Client: How does a binder grip a surface where a few nonpolar side chains lie among lysines and exposed backbone? That is the problem at this site on a bacterial SUI1 domain-containing protein, and my starting design is a 91-residue minibinder.

Target sequence: MKKNKNKQDGIVYSTSNTFSTKNKESEIERETLLPEKQNLRVFIEKNHRGGKTVTLVKGFMGKENDLELLGKELKVKCGTGGSVKNGEIIIQGDVRNKVLEYLIKKGYKAK

Starting binder: SKAEQKKIAEKIKKKTMKRVKKFMKENPNATYDEIEDAYIHYMVEAEEQPPGFDDYPNEFPGEVFRAAGREFLRLYRKHRAEQERRRRRNQ

Predicted structure:
Amino acid sequence: MKKNKNKQDGIVYSTSNTFSTKNKESEIERETLLPEKQNLRVFIEKNHRGGKTVTLVKGFMGKENDLELLGKELKVKCGTGGSVKNGEIIIQGDVRNKVLEYLIKKGYKAK
Amino acid sequence: SKAEQKKIAEKIKKKTMKRVKKFMKENPNATYDEIEDAYIHYMVEAEEQPPGFDDYPNEFPGEVFRAAGREFLRLYRKHRAEQERRRRRNQ
Repeated sequence: MKKNKNKQDGIVYSTSNTFSTKNKESEIERETLLPEKQNLRVFIEKNHRGGKTVTLVKGFMGKENDLELLGKELKVKCGTGGSVKNGEIIIQGDVRNKVLEYLIKKGYKAK
Repeated sequence: SKAEQKKIAEKIKKKTMKRVKKFMKENPNATYDEIEDAYIHYMVEAEEQPPGFDDYPNEFPGEVFRAAGREFLRLYRKHRAEQERRRRRNQ
């Protein structure tokens, strides 16, 4: 529940803007963290019940456009296809080592 | 259509490799990592998305990225060989 109901206590604050200051949350959460502040996890998985192998990158914190850009870089670095879905990067193939090498070079904490 | 997508992909690849060749010529002492970073940057900067950017889970397995990667390595190996020839001639 919010701190205080103004009327029930009688007083209304000016939910004074500066005081109510709740707006900072959403804007800060939309910023892309610097690579050094991101802890990325890289996994190998079989696609579709043991089908093709994919390499997944999880844990990115930032704007969708920045995630898509990183995904493009990884596709180029690895020389293969992939996509960005559900806040994660999917790269075709068993290329975990190449992905880690690139991410670490770019300053991410990746494992 | 597939024909249009293939045409776009070839244009992107050719433009990227031209820029990579220029970079290597202007930076003869650049390391592989520096040349690769330029290559990645030029590919990502391309105005249009190569076909297959979202090919997972579709039928296109990223042929444009594979073809570009092969061409990049071919250019890099040629550059290295030329660098070695020049080094020997300057001795």

Consultant: All structures and binding changes here are a computational model's predictions, not experimental observations. The binder's second helix lays Y39, I40, M43 and V44 across the target's helical surface around V76, while its E36 and D37 form salt bridges with target lysines. Its third helix brings F65 against the target loop at G79 and T80.

Client: What does F65I do?

Consultant: Predicted affinity decreases. The binder's phenylalanine rests against target K75, V76, G79 and T80. Isoleucine loses V76, probably because it has less reach, so the starting design remains the parent sequence.

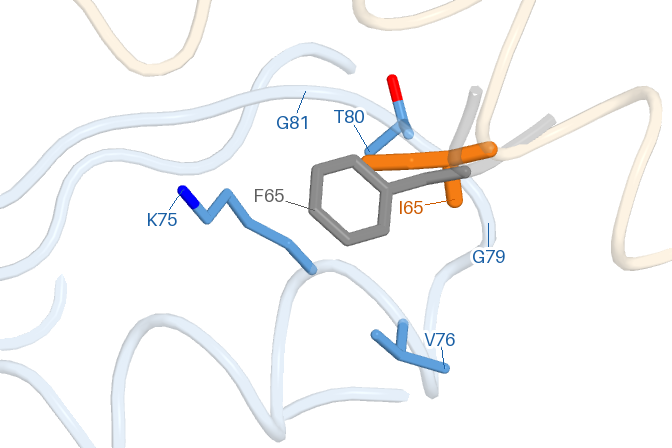
F65I beside target K75, V76, G79, T80 and G81, with the old side chain gray, the new one orange and target residues blue. Only one of the repeated predictions is pictured each time, with dashes for its possible hydrogen bonds; some don't hold up in repeat predictions, and the text doesn't count them.

Client: And D54K+G69Q?

Consultant: Computed binding goes up, and this mutant becomes the parent sequence. In the binder's third helix, G69 had no lasting target contact, whereas glutamine hydrogen-bonds to the backbone of target K77 and lies against G79. In a binder loop, D54 grazed the target and lysine has no consistent partner. The binder also repositions, bringing its N58 onto target S83. The hydrogen bond is a plausible cause, but neither replacement is tested alone.

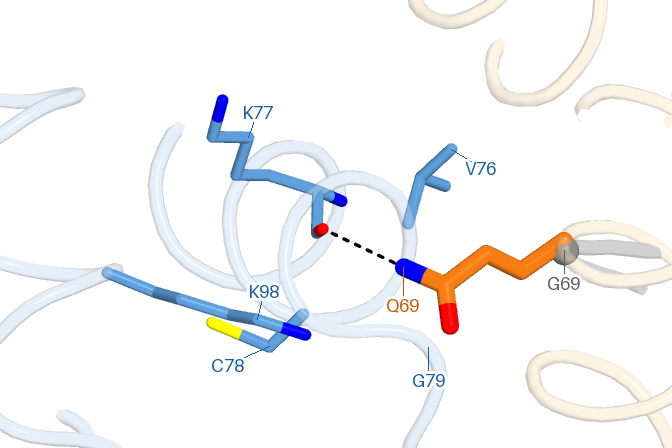
G69Q with target V76, K77, C78, G79 and K98.

Client: How does E36P+I40L fare?

Consultant: It is computed to be strongly unfavorable, and the model cannot place this mutant reliably. In the parent sequence, E36 pairs with target K77 and K105, and I40 nestles among target E73, V76, K77 and Y102. Proline removes the charge and may distort the second helix, while leucine branches differently. Either or both could be responsible.

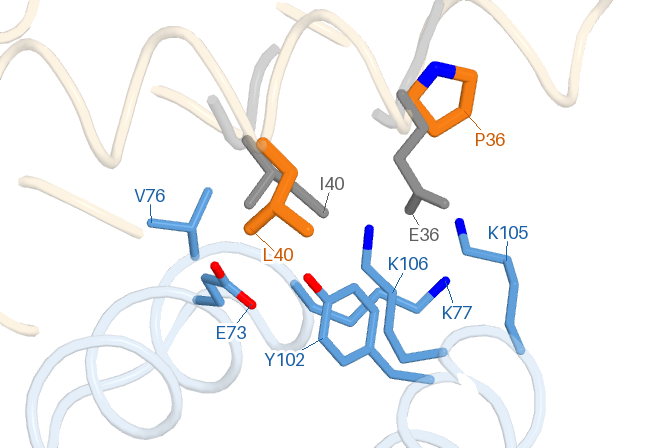
E36P+I40L laid onto the earlier design's pose, with target E73, V76, K77, Y102, K105 and K106.

Client: What about E47D, farther along that helix?

Consultant: Predicted affinity is essentially unchanged. Glutamate only brushes target K72, and aspartate settles against it as the binder shifts and its N58 leaves target S83. Either acid seems to suit this lysine-rich edge, and the parent sequence keeps E47.

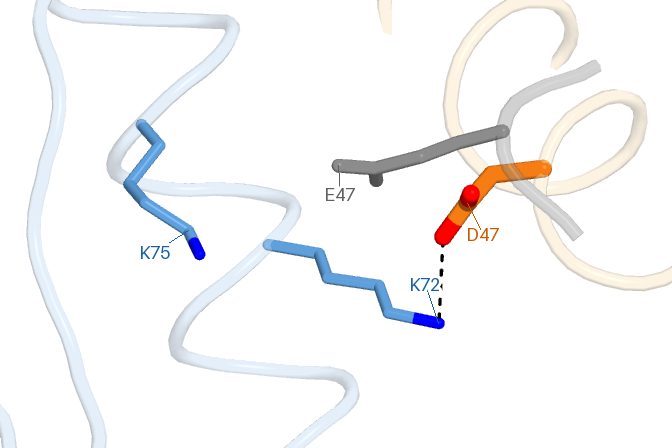
E47D near target K72 and K75.

Client: What happens with V44F?

Consultant: Computed binding goes down sharply. The binder's valine, in the second helix, fits against target K72 and E73, but phenylalanine keeps only K72. The ring may be too bulky where these helices meet.

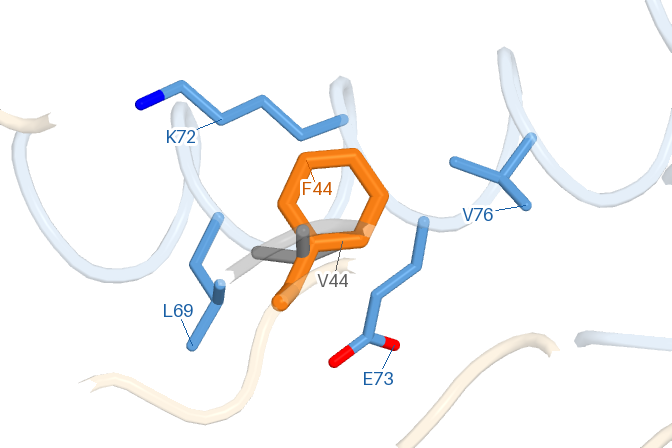
V44F with target L69, K72, E73 and V76.

Client: And V44W?

Consultant: Predicted affinity decreases greatly. Tryptophan reaches target L69 and K72, but it too loses E73, and the binder moves. Both aromatics suggest that a compact side chain fits better here, so valine stays.

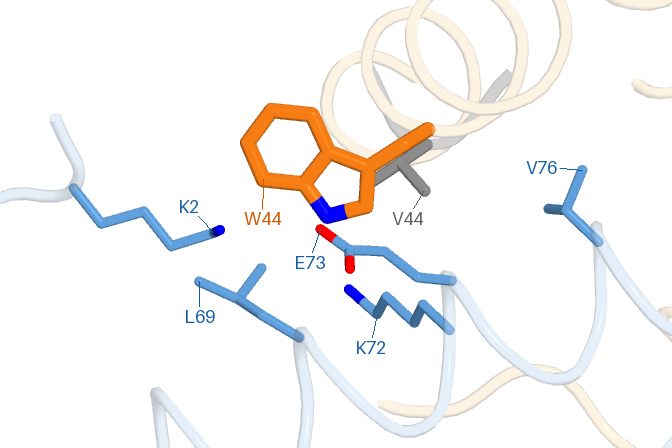
V44W with target K2, L69, K72, E73 and V76.

Client: What does D37E bring?

Consultant: Computed binding holds about level. Aspartate, in the binder's second helix, forms a salt bridge with target K105; glutamate gives that up and merely skims K106. Elsewhere, binder E47 gains contact with target K72 and binder N58 loses S83. That particular salt bridge looks dispensable, at least with an acid still nearby. D37 is retained.

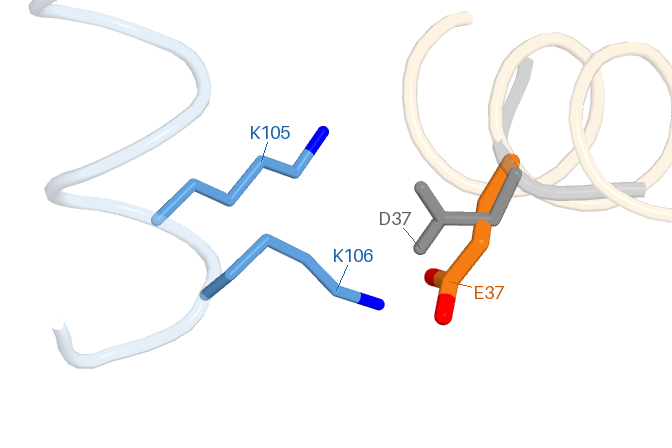
D37E beside target K105 and K106.

Client: What is the result of F65I in the current parent sequence?

Consultant: This time predicted affinity hardly moves, and the replacement is not adopted. Isoleucine again loses target V76, and binder N58 leaves S83, but binder E47 gains a salt bridge with target K75. That may compensate. A replacement's cost evidently can depend on the surrounding sequence.

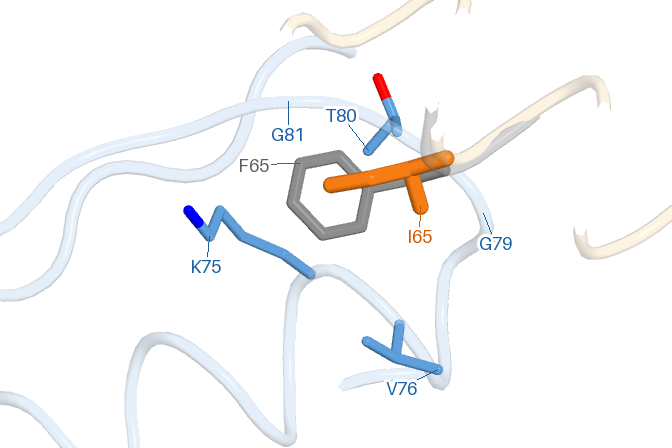
F65I with target K75, V76, G79, T80 and G81.

Client: How about E47R?

Consultant: That is computed to be unfavorable. The binder trades an acid near target K72 for a positive charge close to target K75. Repulsion is the likely reason, consistent with aspartate being tolerated here.

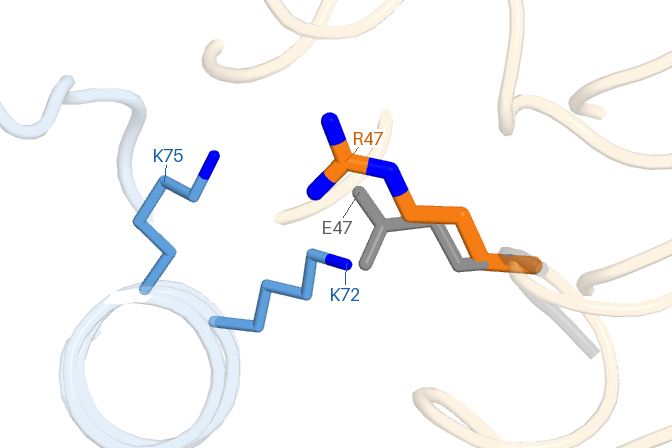
E47R near target K72 and K75.

Client: What comes of G62A?

Consultant: It is computed to be roughly neutral. Glycine, in the binder's third helix, lightly touches target G79, T80, G81 and Q92. Alanine rests its methyl on T80, while binder N58 loses target S83. There seems to be room for a methyl but little reward, so glycine stays.

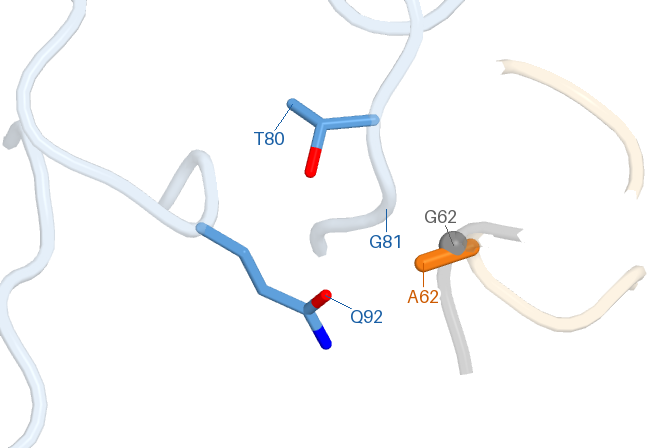
G62A with target T80, G81 and Q92.

Client: And P57V+R66S?

Consultant: Computed binding stays much the same, as does the parent sequence. At binder loop position 57, proline and valine both just graze target K75. In the third helix, arginine brushes target G79 and T80, and serine only G79. Binder V44 picks up target L69, and binder N58 loses S83. Neither replaced side chain appears essential in this background.

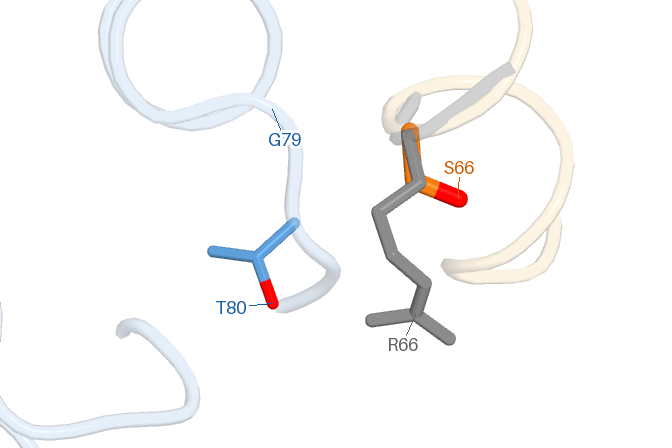
R66S beside target G79 and T80.

Client: What does P57A do?

Consultant: Predicted affinity shows no real change, so proline is kept. Alanine makes the same glancing contact with target K75. The binder loses its E36 salt bridge to target K105 and its N58 contact with S83, apparently at little cost.

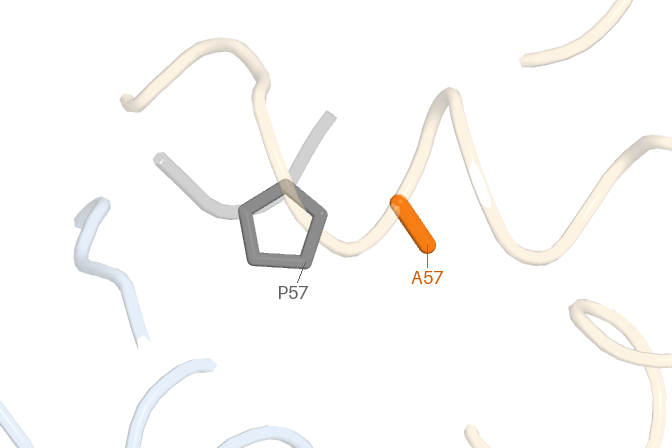
P57A, with the old binder laid onto the new pose and no target residue close enough to draw.

Client: What about P57V+G62L?

Consultant: Computed binding goes down. Valine now lies against target S83, which binder N58 leaves, and leucine presses on target T80 where glycine only skimmed the loop. Binder E47 and E48 gain contacts with target K75 and K72 respectively, so the contacts alone don't explain the decline. Since P57V was tolerated in another pair, leucine's bulk is a suspect, though it is not isolated.

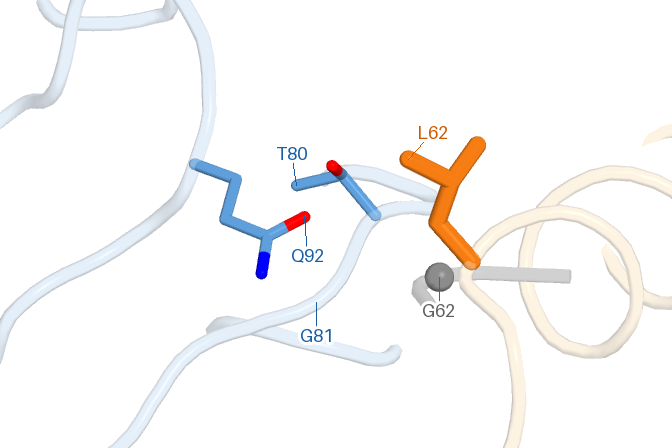
G62L with target T80, G81 and Q92.

Client: How does E36K turn out?

Consultant: Predicted affinity decreases steeply. The binder's glutamate forms salt bridges with target K77 and K105, whereas lysine scarcely reaches K77. The binder shifts, and its N58 comes off target S83. Putting a positive charge between lysines probably turns attraction into repulsion.

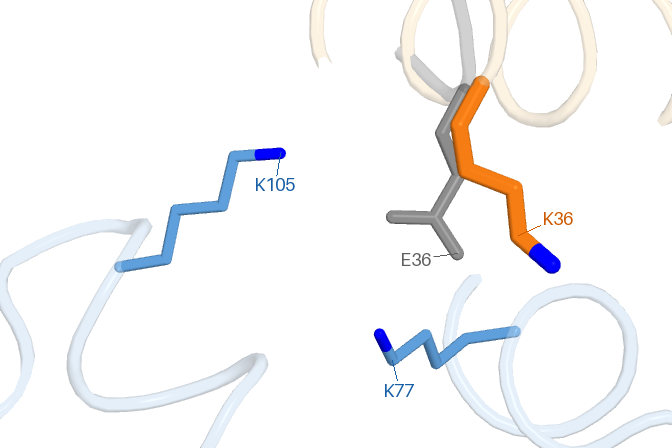
E36K beside target K77 and K105.

Client: And F65R?

Consultant: It is computed to be favorable, and this mutant becomes the parent sequence. Like phenylalanine, arginine lies along target K75, V76 and G79, and it adds a hydrogen bond to the backbone of T80. The binder resettles, its D33 meeting target K105 while its N58 and Q69 lose contact with S83 and G79 respectively. Arginine does bring a positive charge near target K75, but I infer that the hydrogen bond, together with the reach to V76 that isoleucine lacked, outweighs this.

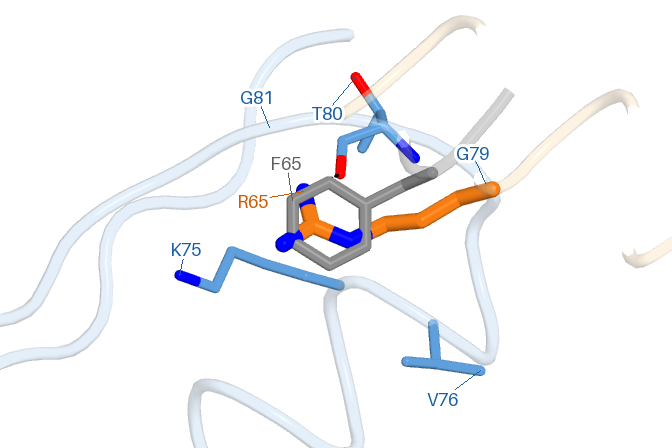
F65R with target K75, V76, G79, T80 and G81.

Client: What happens with M43A+Q69D?

Consultant: Computed binding goes down by a wide margin. Alanine, in the binder's second helix, still touches target V76 but offers less nonpolar surface than methionine. Aspartate rests on target G79 and loses glutamine's hydrogen bond to the K77 backbone, plausibly because a carboxylate cannot donate one. Binder R65 gains packing against target T80, and binder D33 leaves K105. The two replacements' effects cannot be separated.

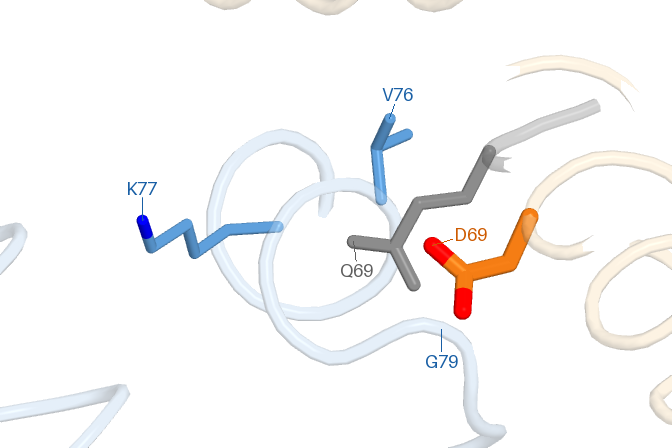
Q69D with target V76, K77 and G79.

Client: What about E47D+E48R?

Consultant: The pair is computed to be unfavorable. Binder position 47 only exchanges a faint contact with target V76 for one with K72. Its neighbor E48 had a salt bridge with target K72, and arginine finds no stable partner. E47D alone was neutral in the previous parent sequence, so the charge reversal at 48 is the likelier cause.

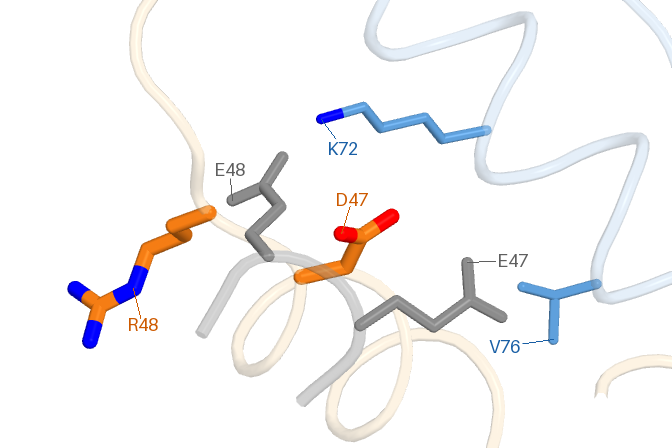
E47D+E48R near target K72 and V76.

Client: And Y42F?

Consultant: Predicted affinity is about the same. Neither ring at this position in the binder's second helix engages the target consistently, so removing the hydroxyl presumably matters little. Tyrosine stays.

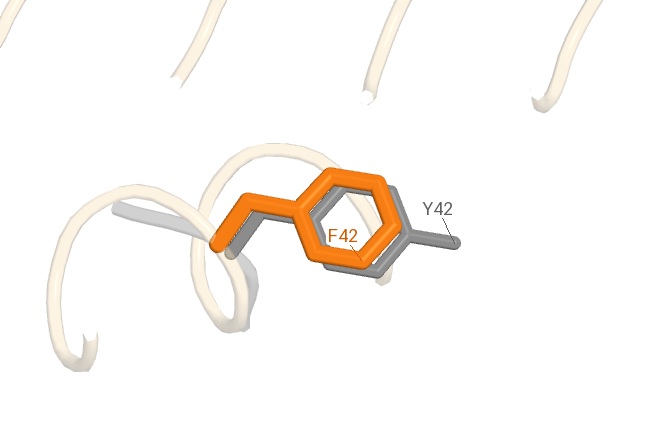
Y42F, with no target residue close enough to draw.

Client: Which design comes out best overall?

Consultant: The one carrying D54K+G69Q+F65R. Its predicted affinity is higher than the starting design's, and its interface is modelled with confidence.

Final binder: SKAEQKKIAEKIKKKTMKRVKKFMKENPNATYDEIEDAYIHYMVEAEEQPPGFKDYPNEFPGEVRRAAQREFLRLYRKHRAEQERRRRRNQ

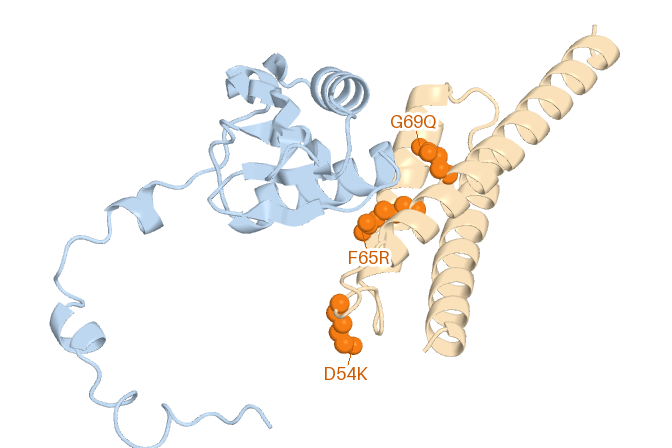
The whole final complex, with the target pale blue, the binder pale orange and side chains that differ from the start as orange spheres.

Client: So what does this target want from a binder?

Consultant: The predictions favor a nonpolar center flanked by acids, with hydrogen-bond donors facing the target's backbone. Binder Y39, I40 and M43 cover target V76, although their individual contributions are not isolated. Position 44 favors compact valine over aromatic rings against target K72 and E73. Binder E36 faces target K77 and K105, supported by D37, and binder E48 pairs with target K72, with either acid acceptable at 47.

On the binder's third helix, the predictions favor long donors: R65 to the backbone of target T80 and, less certainly, Q69 to that of K77. Binder R66 also bonds to the backbone of target G79, though serine was tolerated there earlier, and positions 42 and 57 look permissive. The predictions argue against positive charge at binder 36, 47 and probably 48, against aromatic bulk at 44, and more tentatively against proline at 36 or a large side chain at 62. A positive side chain can still suit this lysine-rich site, apparently where it can both lie along the surface and bond to the backbone.